The target was small ribosomal subunit protein bS20 from Bacteria division WOR-3, possibly a single domain of it: MLAKKSISSLKRERQNKRRRVRNRSRRAALKTALKRFQTVKSKAEAEKLLDDVQSTIDRSARHNIIHRNTARRLKSRIAREVAQLH

The starting binder was a nanobody: QVQLQESGGGLVQAGGSLRLSCAASGRTSTIQVMGWFRQAPGKEREFVAAVDLLGGSTYYADSVKGRFTISRDNAKNTVFLQMNSLKPEDTAVYYCAGSLIADGKDFAEYVDYWGKGTQVTVSS

The site lay mostly on target helices, where hydrophobic Leu34, Phe37 and Ile78 sat among basic Arg27, Lys31, Arg73 and Arg77, with Gln38 and Glu81 as further polar partners. The binder's CDR1 loop covered the region around Phe37 and Glu81, CDR2 lay against Arg73, and CDR3 faced Lys31.

Numbering runs sequentially along each chain and follows no antibody scheme. All structures and effects on binding were computed from a model's assessment of the interface, not measured. Each trial edited the working design, the best so far, beginning with the starting nanobody.

## Trial 1: L100E

Binder Leu100, in CDR3, rested against target Leu34 and Lys35. The predicted effect of L100E was negative, and the variant could not be placed reliably. A charged group probably made a poor substitute for a hydrocarbon next to Leu34.

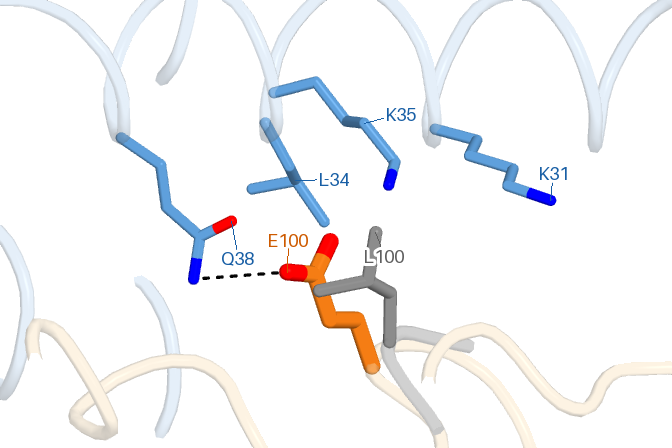
L100E is shown with the old side chain gray, the new one orange, and target Lys31, Leu34, Lys35 and Gln38 blue. Dashes in these pictures mark polar contacts in a single prediction; the discussion ignores those that don't recur across predictions.

## Trial 2: S29I and Y110E

Binder Ser29, in CDR1, hydrogen-bonded to target Glu81 and, through its backbone, Arg77, while CDR3's Tyr110 leaned on target Arg27. The predicted effect was neutral. Ile29 lost the Glu81 bond but reached target Ile78, and Glu110 formed salt bridges with target Arg27 and Lys31. Gains and losses may have cancelled.

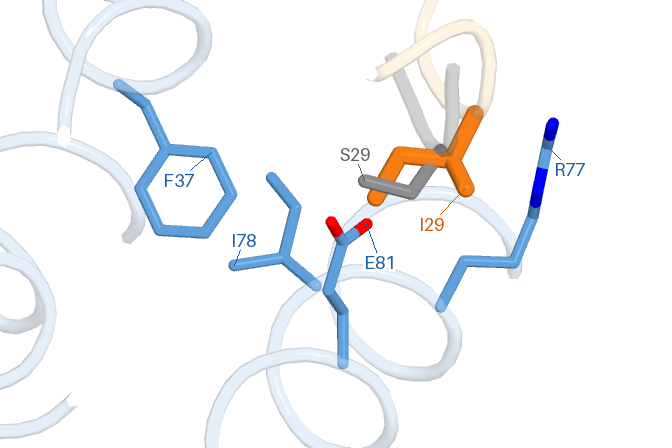
S29I is shown with target Phe37, Arg77, Ile78 and Glu81.

## Trial 3: L53E

Binder Leu53, in CDR2, only grazed target Arg77. L53E left predicted binding about the same. Glu53 packed against Arg77 and paired with target Arg73, but an exposed salt bridge may barely repay the cost of displacing water.

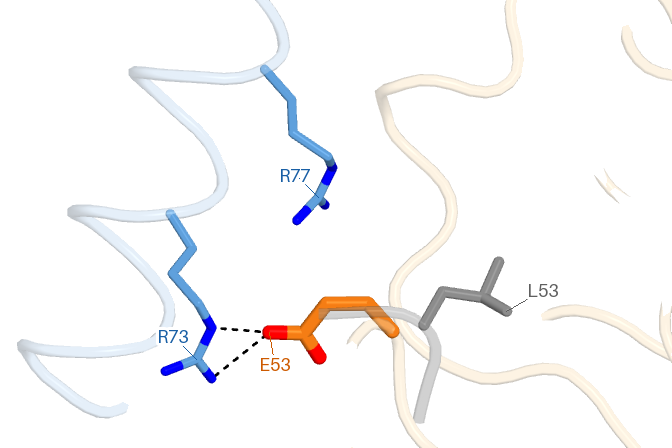
L53E appears beside target Arg73 and Arg77.

## Trial 4: I31Y, L100H and I101Y

The backbone of binder Ile31 bonded to target Arg77. Binder Leu100 touched target Leu34 and Lys35, and Ile101 touched target Arg27, Leu30 and Lys31. This variant was expected to be a weaker binder. It had no dependable pose, so crowding by the new rings was only a guess, and no single edit could be blamed.

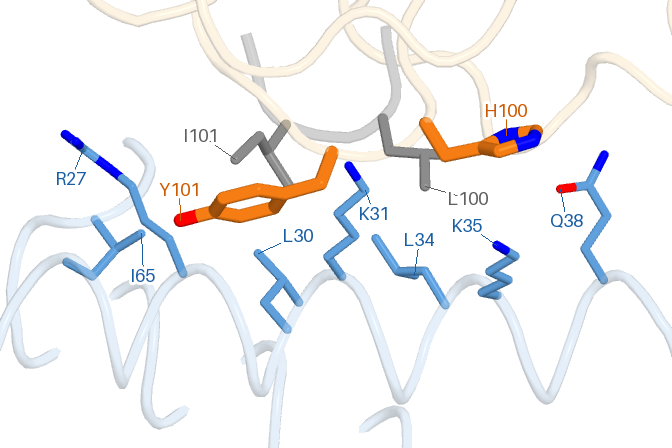
I101Y and L100H are shown with target residues including Arg27, Leu30, Lys31 and Leu34.

## Trial 5: R27I and L100F

Binder Arg27, in CDR1, hydrogen-bonded to the backbone of target Phe37 and Val40 and formed a salt bridge with Glu81. It was replaced along with binder Leu100, the neighbour of target Leu34 and Lys35. The predicted effect was negative, and the pose was uncertain. Isoleucine cannot make arginine's polar bonds, though Phe100 may also have contributed.

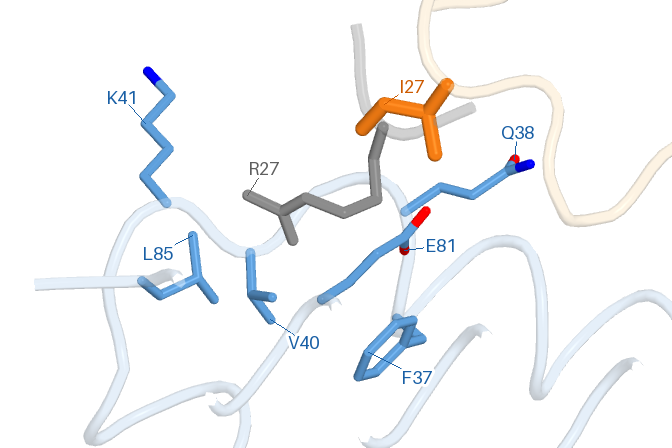
R27I is shown with target residues including Phe37, Val40 and Glu81.

## Trial 6: T28Y

Binder Thr28 used its backbone to bond to target Arg77. T28Y was expected to bind about equally well. Tyr28 merely brushed Arg77, suggesting that the old bond was dispensable.

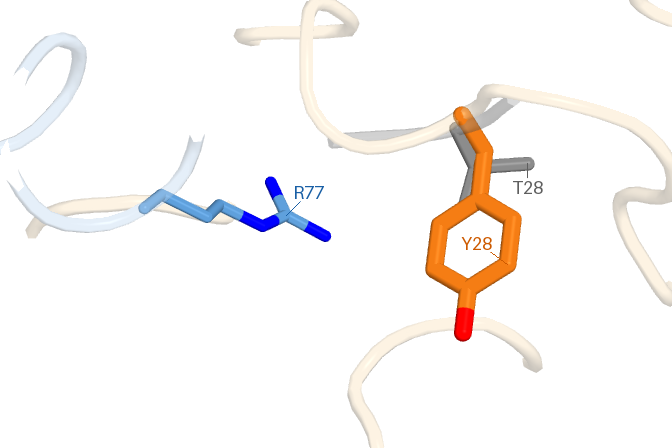
T28Y appears beside target Arg77.

## Trial 7: T30V

Binder Thr30 nestled among target Leu34, Phe37 and Ile78 and hydrogen-bonded to Gln38. T30V had a neutral predicted effect. Valine, similar in shape, kept that packing and touched Gln38 without bonding, so fit seemed to matter more than the hydroxyl.

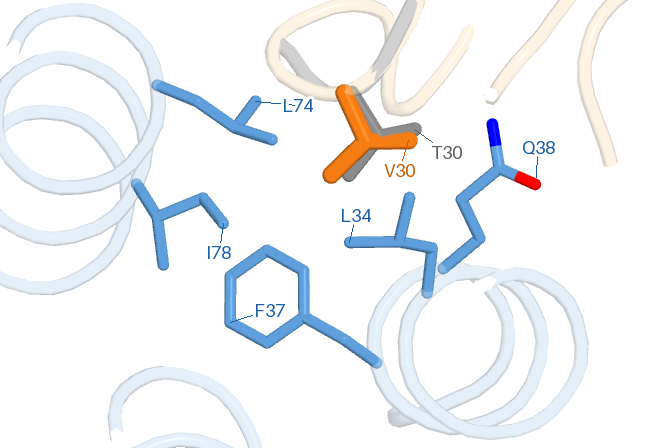
T30V is shown with target Leu34, Phe37, Gln38, Leu74 and Ile78.

## Trial 8: S29N

Binder Ser29, bonded to target Arg77 and Glu81, became asparagine. A weaker binder was expected, and no trustworthy pose emerged. Since isoleucine had been tolerated alongside Y110E, burying a polar amide seemed a likelier problem than size alone.

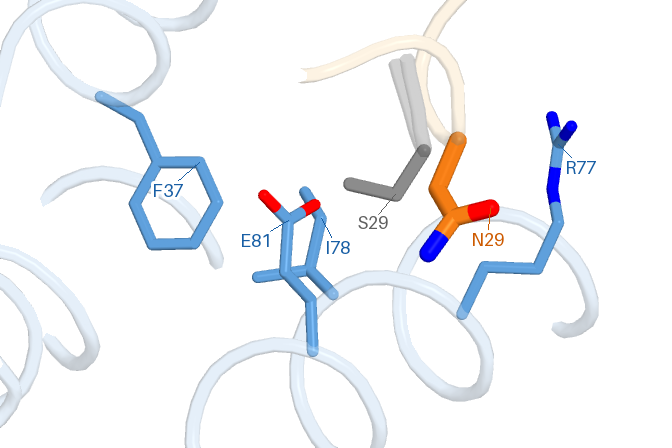
S29N is shown with target Phe37, Arg77, Ile78 and Glu81.

## Trial 9: S29A

S29A removed the hydroxyl from the same serine, beside target Arg77 and Glu81. The predicted effect was positive, and the variant became the working design. Ala29 packed against both residues and bonded to them through its backbone, while binder Thr28 gained a backbone bond to Glu81. A small nonpolar group probably let the loop's main chain engage Glu81.

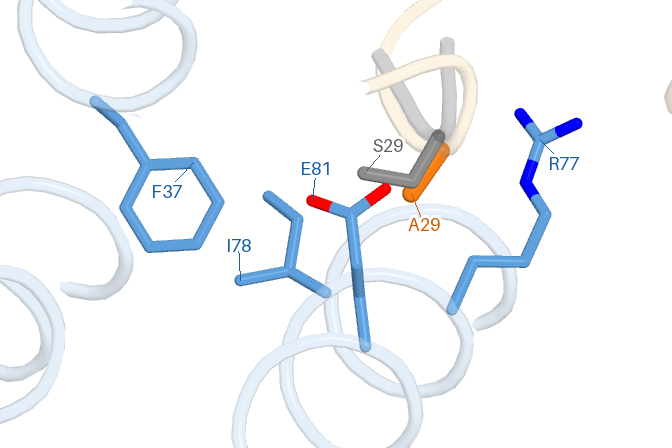
S29A appears among target Phe37, Arg77, Ile78 and Glu81.

## Trial 10: I101E

Binder Ile101 lay against target Arg27, Leu30 and Lys31. With I101E, the design was expected to be a stronger binder, and the edit was kept. Glu101 formed salt bridges with target Arg27 and Lys31. Binder Leu100 shifted from target Leu34 toward Lys31, and binder Tyr110 and Asp112 lost some packing. Matching this basic patch with an acid apparently outweighed those losses.

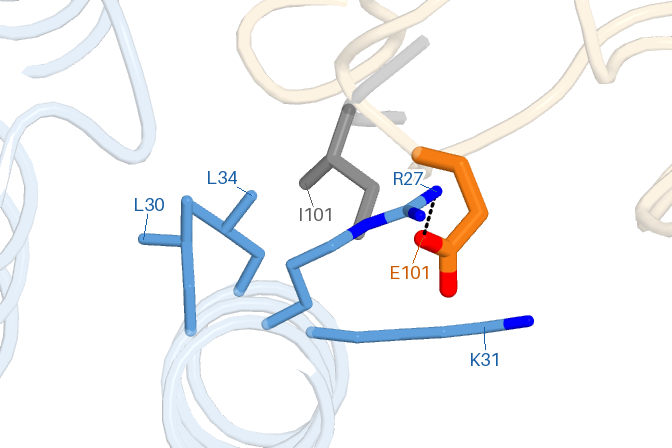
I101E is shown with target Arg27, Leu30, Lys31 and Leu34.

## Trial 11: L54Y, D103R and Y110D

Binder Leu54, in CDR2, covered target Thr70, Arg73, Leu74 and Arg77, while binder Asp103 and Tyr110 skimmed target Arg27. The predicted effect was positive, and all three edits were carried forward.

Tyr54 kept the same partners, Arg103 packed against target Arg27 despite their like charges, and Asp110 grazed target Lys31. Target Arg77 traded its bonds to the CDR1 backbone for a bond to binder framework residue Asn77. The aromatic ring may have covered the helix better, but no edit was tested alone.

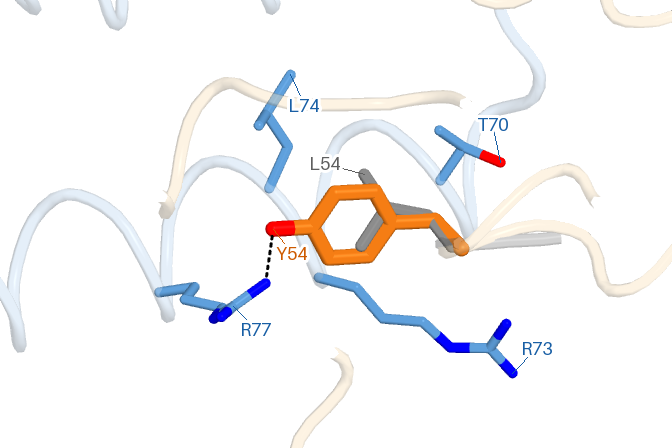
L54Y is shown with target Thr70, Arg73, Leu74 and Arg77.

## Trial 12: V33A and S57G

Neither binder Val33, in CDR1, nor Ser57, in CDR2, touched the target consistently. The variant was expected to be a stronger binder and became the working design. The smaller residues made no lasting contact either, although binder Asp110 gained a salt bridge with target Lys31. The loops may have settled differently, but the contacts did not establish a cause.

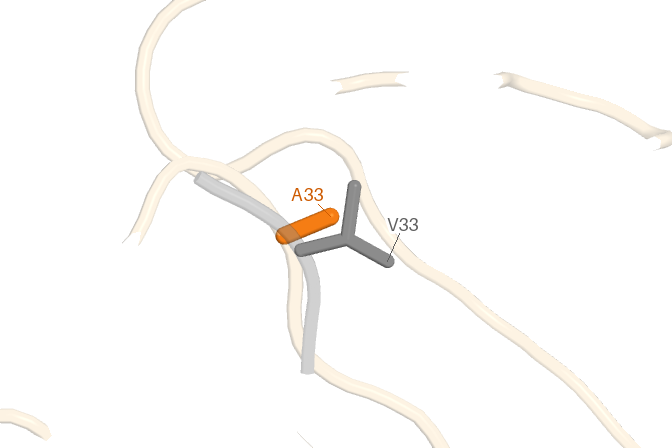
V33A is shown with no target residue close enough to draw.

## Trial 13: D106L and F107K

Binder Asp106 and Phe107, in CDR3, had no regular target partners. Replacing them had a neutral predicted effect. The new residues found no partners either, and binder Asp110 lost its bridge to target Lys31, suggesting that this bridge was not essential.

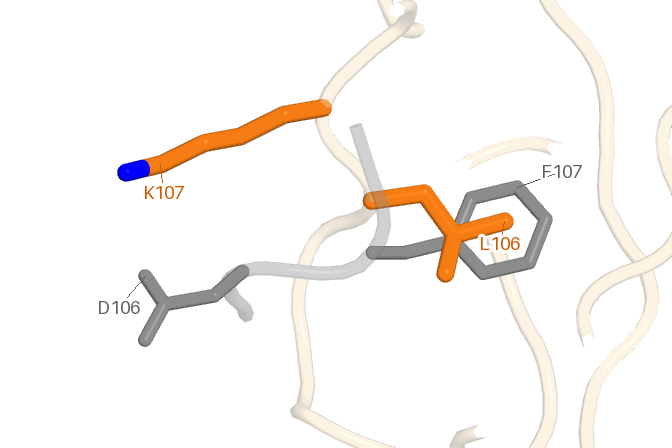
D106L and F107K are shown with the old binder laid onto the new pose.

## Trial 14: A29D

Binder Ala29 was now tucked against target Arg77, Ile78 and Glu81. The predicted effect of A29D was strongly negative, with no reliable placement on the target. Aspartate probably forced a charge against hydrophobic Ile78 while repelling Glu81.

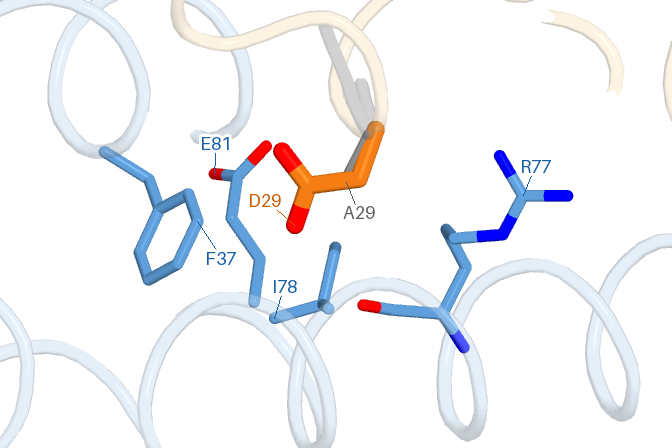
A29D is laid onto the earlier design's pose beside target Phe37, Arg77, Ile78 and Glu81.

## Trial 15: K105I

Binder Lys105, in CDR3, made no persistent target contact. K105I was expected to give a weaker binder. Ile105 also stayed off the interface, while target Lys31 lost its packing with binder Glu101 and its bridge to Asp110. That bridge had been lost harmlessly before, so the cause remained unclear.

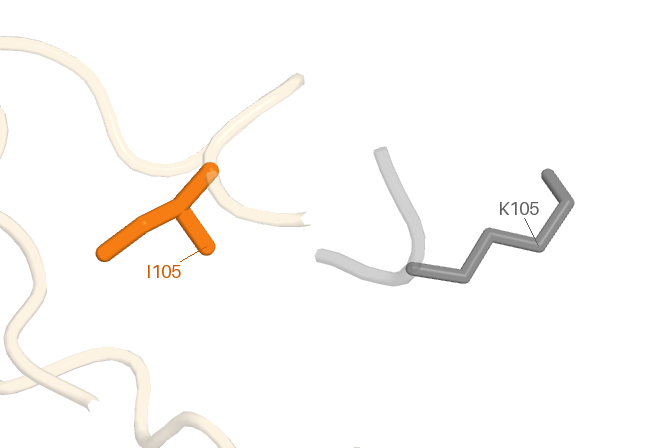
K105I is shown with the old binder laid onto the new pose.

## Trial 16: R27L, T30V and Y54I

Binder Arg27 bonded to target Phe37, Val40 and Glu81. Binder Thr30 sat among target Leu34, Phe37 and Ile78, and Tyr54 covered the helix around target Arg73. A much weaker binder was expected.

Val30 and Ile54 kept the old partners, and some backbone bonds were gained elsewhere. Leu27 still packed but lost arginine's hydrogen bonds and salt bridge. Since T30V had earlier been neutral, R27L was the likeliest cause, although losing the Tyr54 ring could also have mattered.

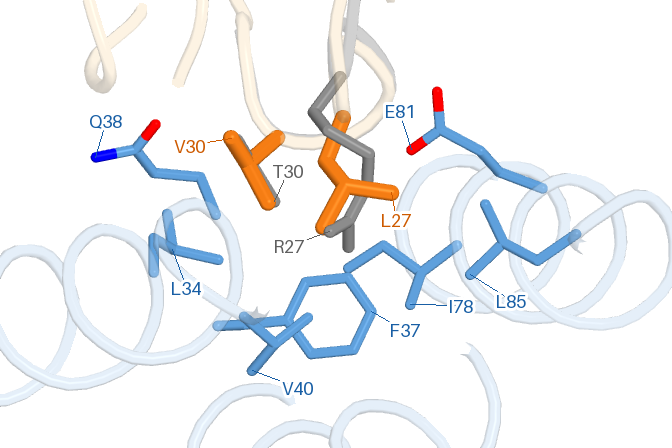
R27L and T30V are shown with target residues including Leu34, Phe37, Val40 and Glu81.

## Trial 17: T28I, K105I and F107K

Binder Thr28 bonded through its backbone to target Glu81, whereas Lys105 and Phe107 lacked stable target contacts. Together the edits had a neutral predicted effect. Ile28 kept the bond, and binder Asp110 lost its bridge to target Lys31. The contacts did not explain why K105I was tolerated here.

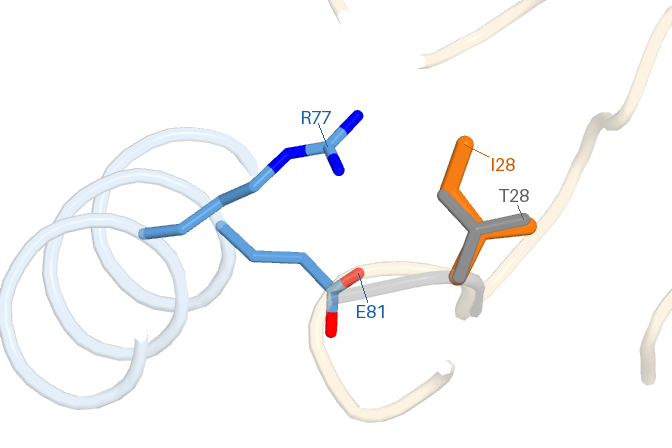
T28I is shown with target Arg77 and Glu81.

## Trial 18: T28I

Binder Thr28, bonded to target Glu81, was next edited alone. Predicted binding was essentially unchanged. The bond survived, presumably because it relied on the main chain.

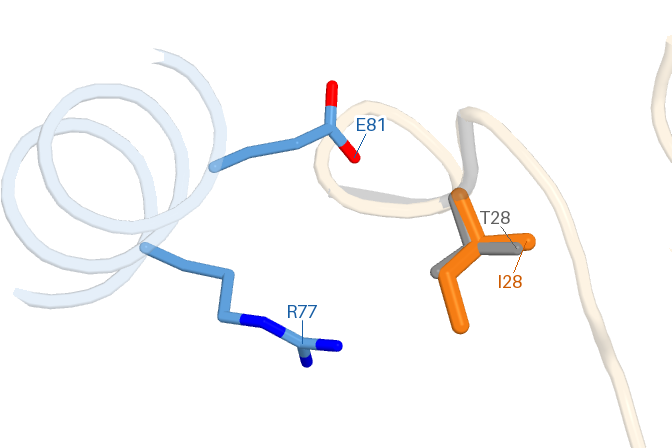
T28I appears beside target Arg77 and Glu81.

## Trial 19: F107K

Binder Phe107, with no consistent target partner, became lysine. The variant was expected to be neither a stronger nor a weaker binder. Lys107 stayed off the interface, and the bridge from binder Asp110 to target Lys31 again vanished at little apparent cost.

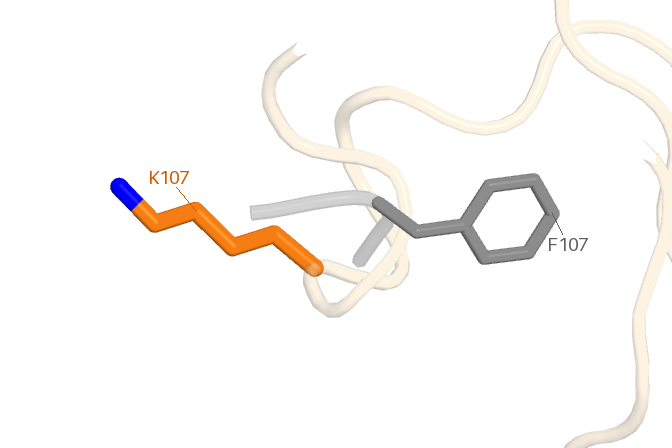
F107K is shown with the old binder laid onto the new pose.

## The final design

The best design carried S29A, V33A, L54Y, S57G, I101E, D103R and Y110D: QVQLQESGGGLVQAGGSLRLSCAASGRTATIQAMGWFRQAPGKEREFVAAVDLYGGGTYYADSVKGRFTISRDNAKNTVFLQMNSLKPEDTAVYYCAGSLEARGKDFAEDVDYWGKGTQVTVSS

It was expected to be a much stronger binder than the starting nanobody, and its interface was predicted with confidence.

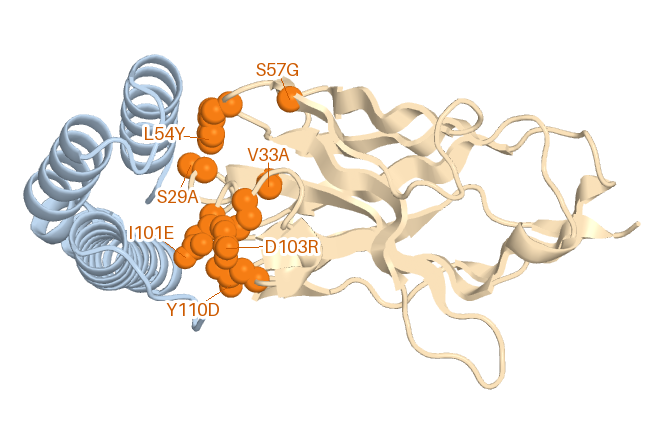
The final complex is shown with the target pale blue, the binder pale orange and the changed side chains as orange spheres.

In the binder's CDR1, the predictions favored arginine at 27 to engage the target's backbone and Glu81, alanine at 29, and compact threonine or valine at 30 against target Leu34, Phe37 and Ile78. Position 28 tolerated varied side chains.

In CDR3, they favored leucine at 100 and glutamate at 101, with binder Asp112 also pairing with target Lys31 and binder Tyr113 bonding to target Gln38. CDR2 covered the helix around target Arg73 with a bulky residue at 54, although tyrosine there, like the edits at 33, 57, 103 and 110, was supported only in combination.

The predictions argued against asparagine or aspartate at binder position 29, glutamate at 100, K105I alone and, less directly, hydrophobic replacements for binder Arg27. Extra salt bridges were no guarantee of progress: an acid improved predicted binding at 101 but made little difference at 53.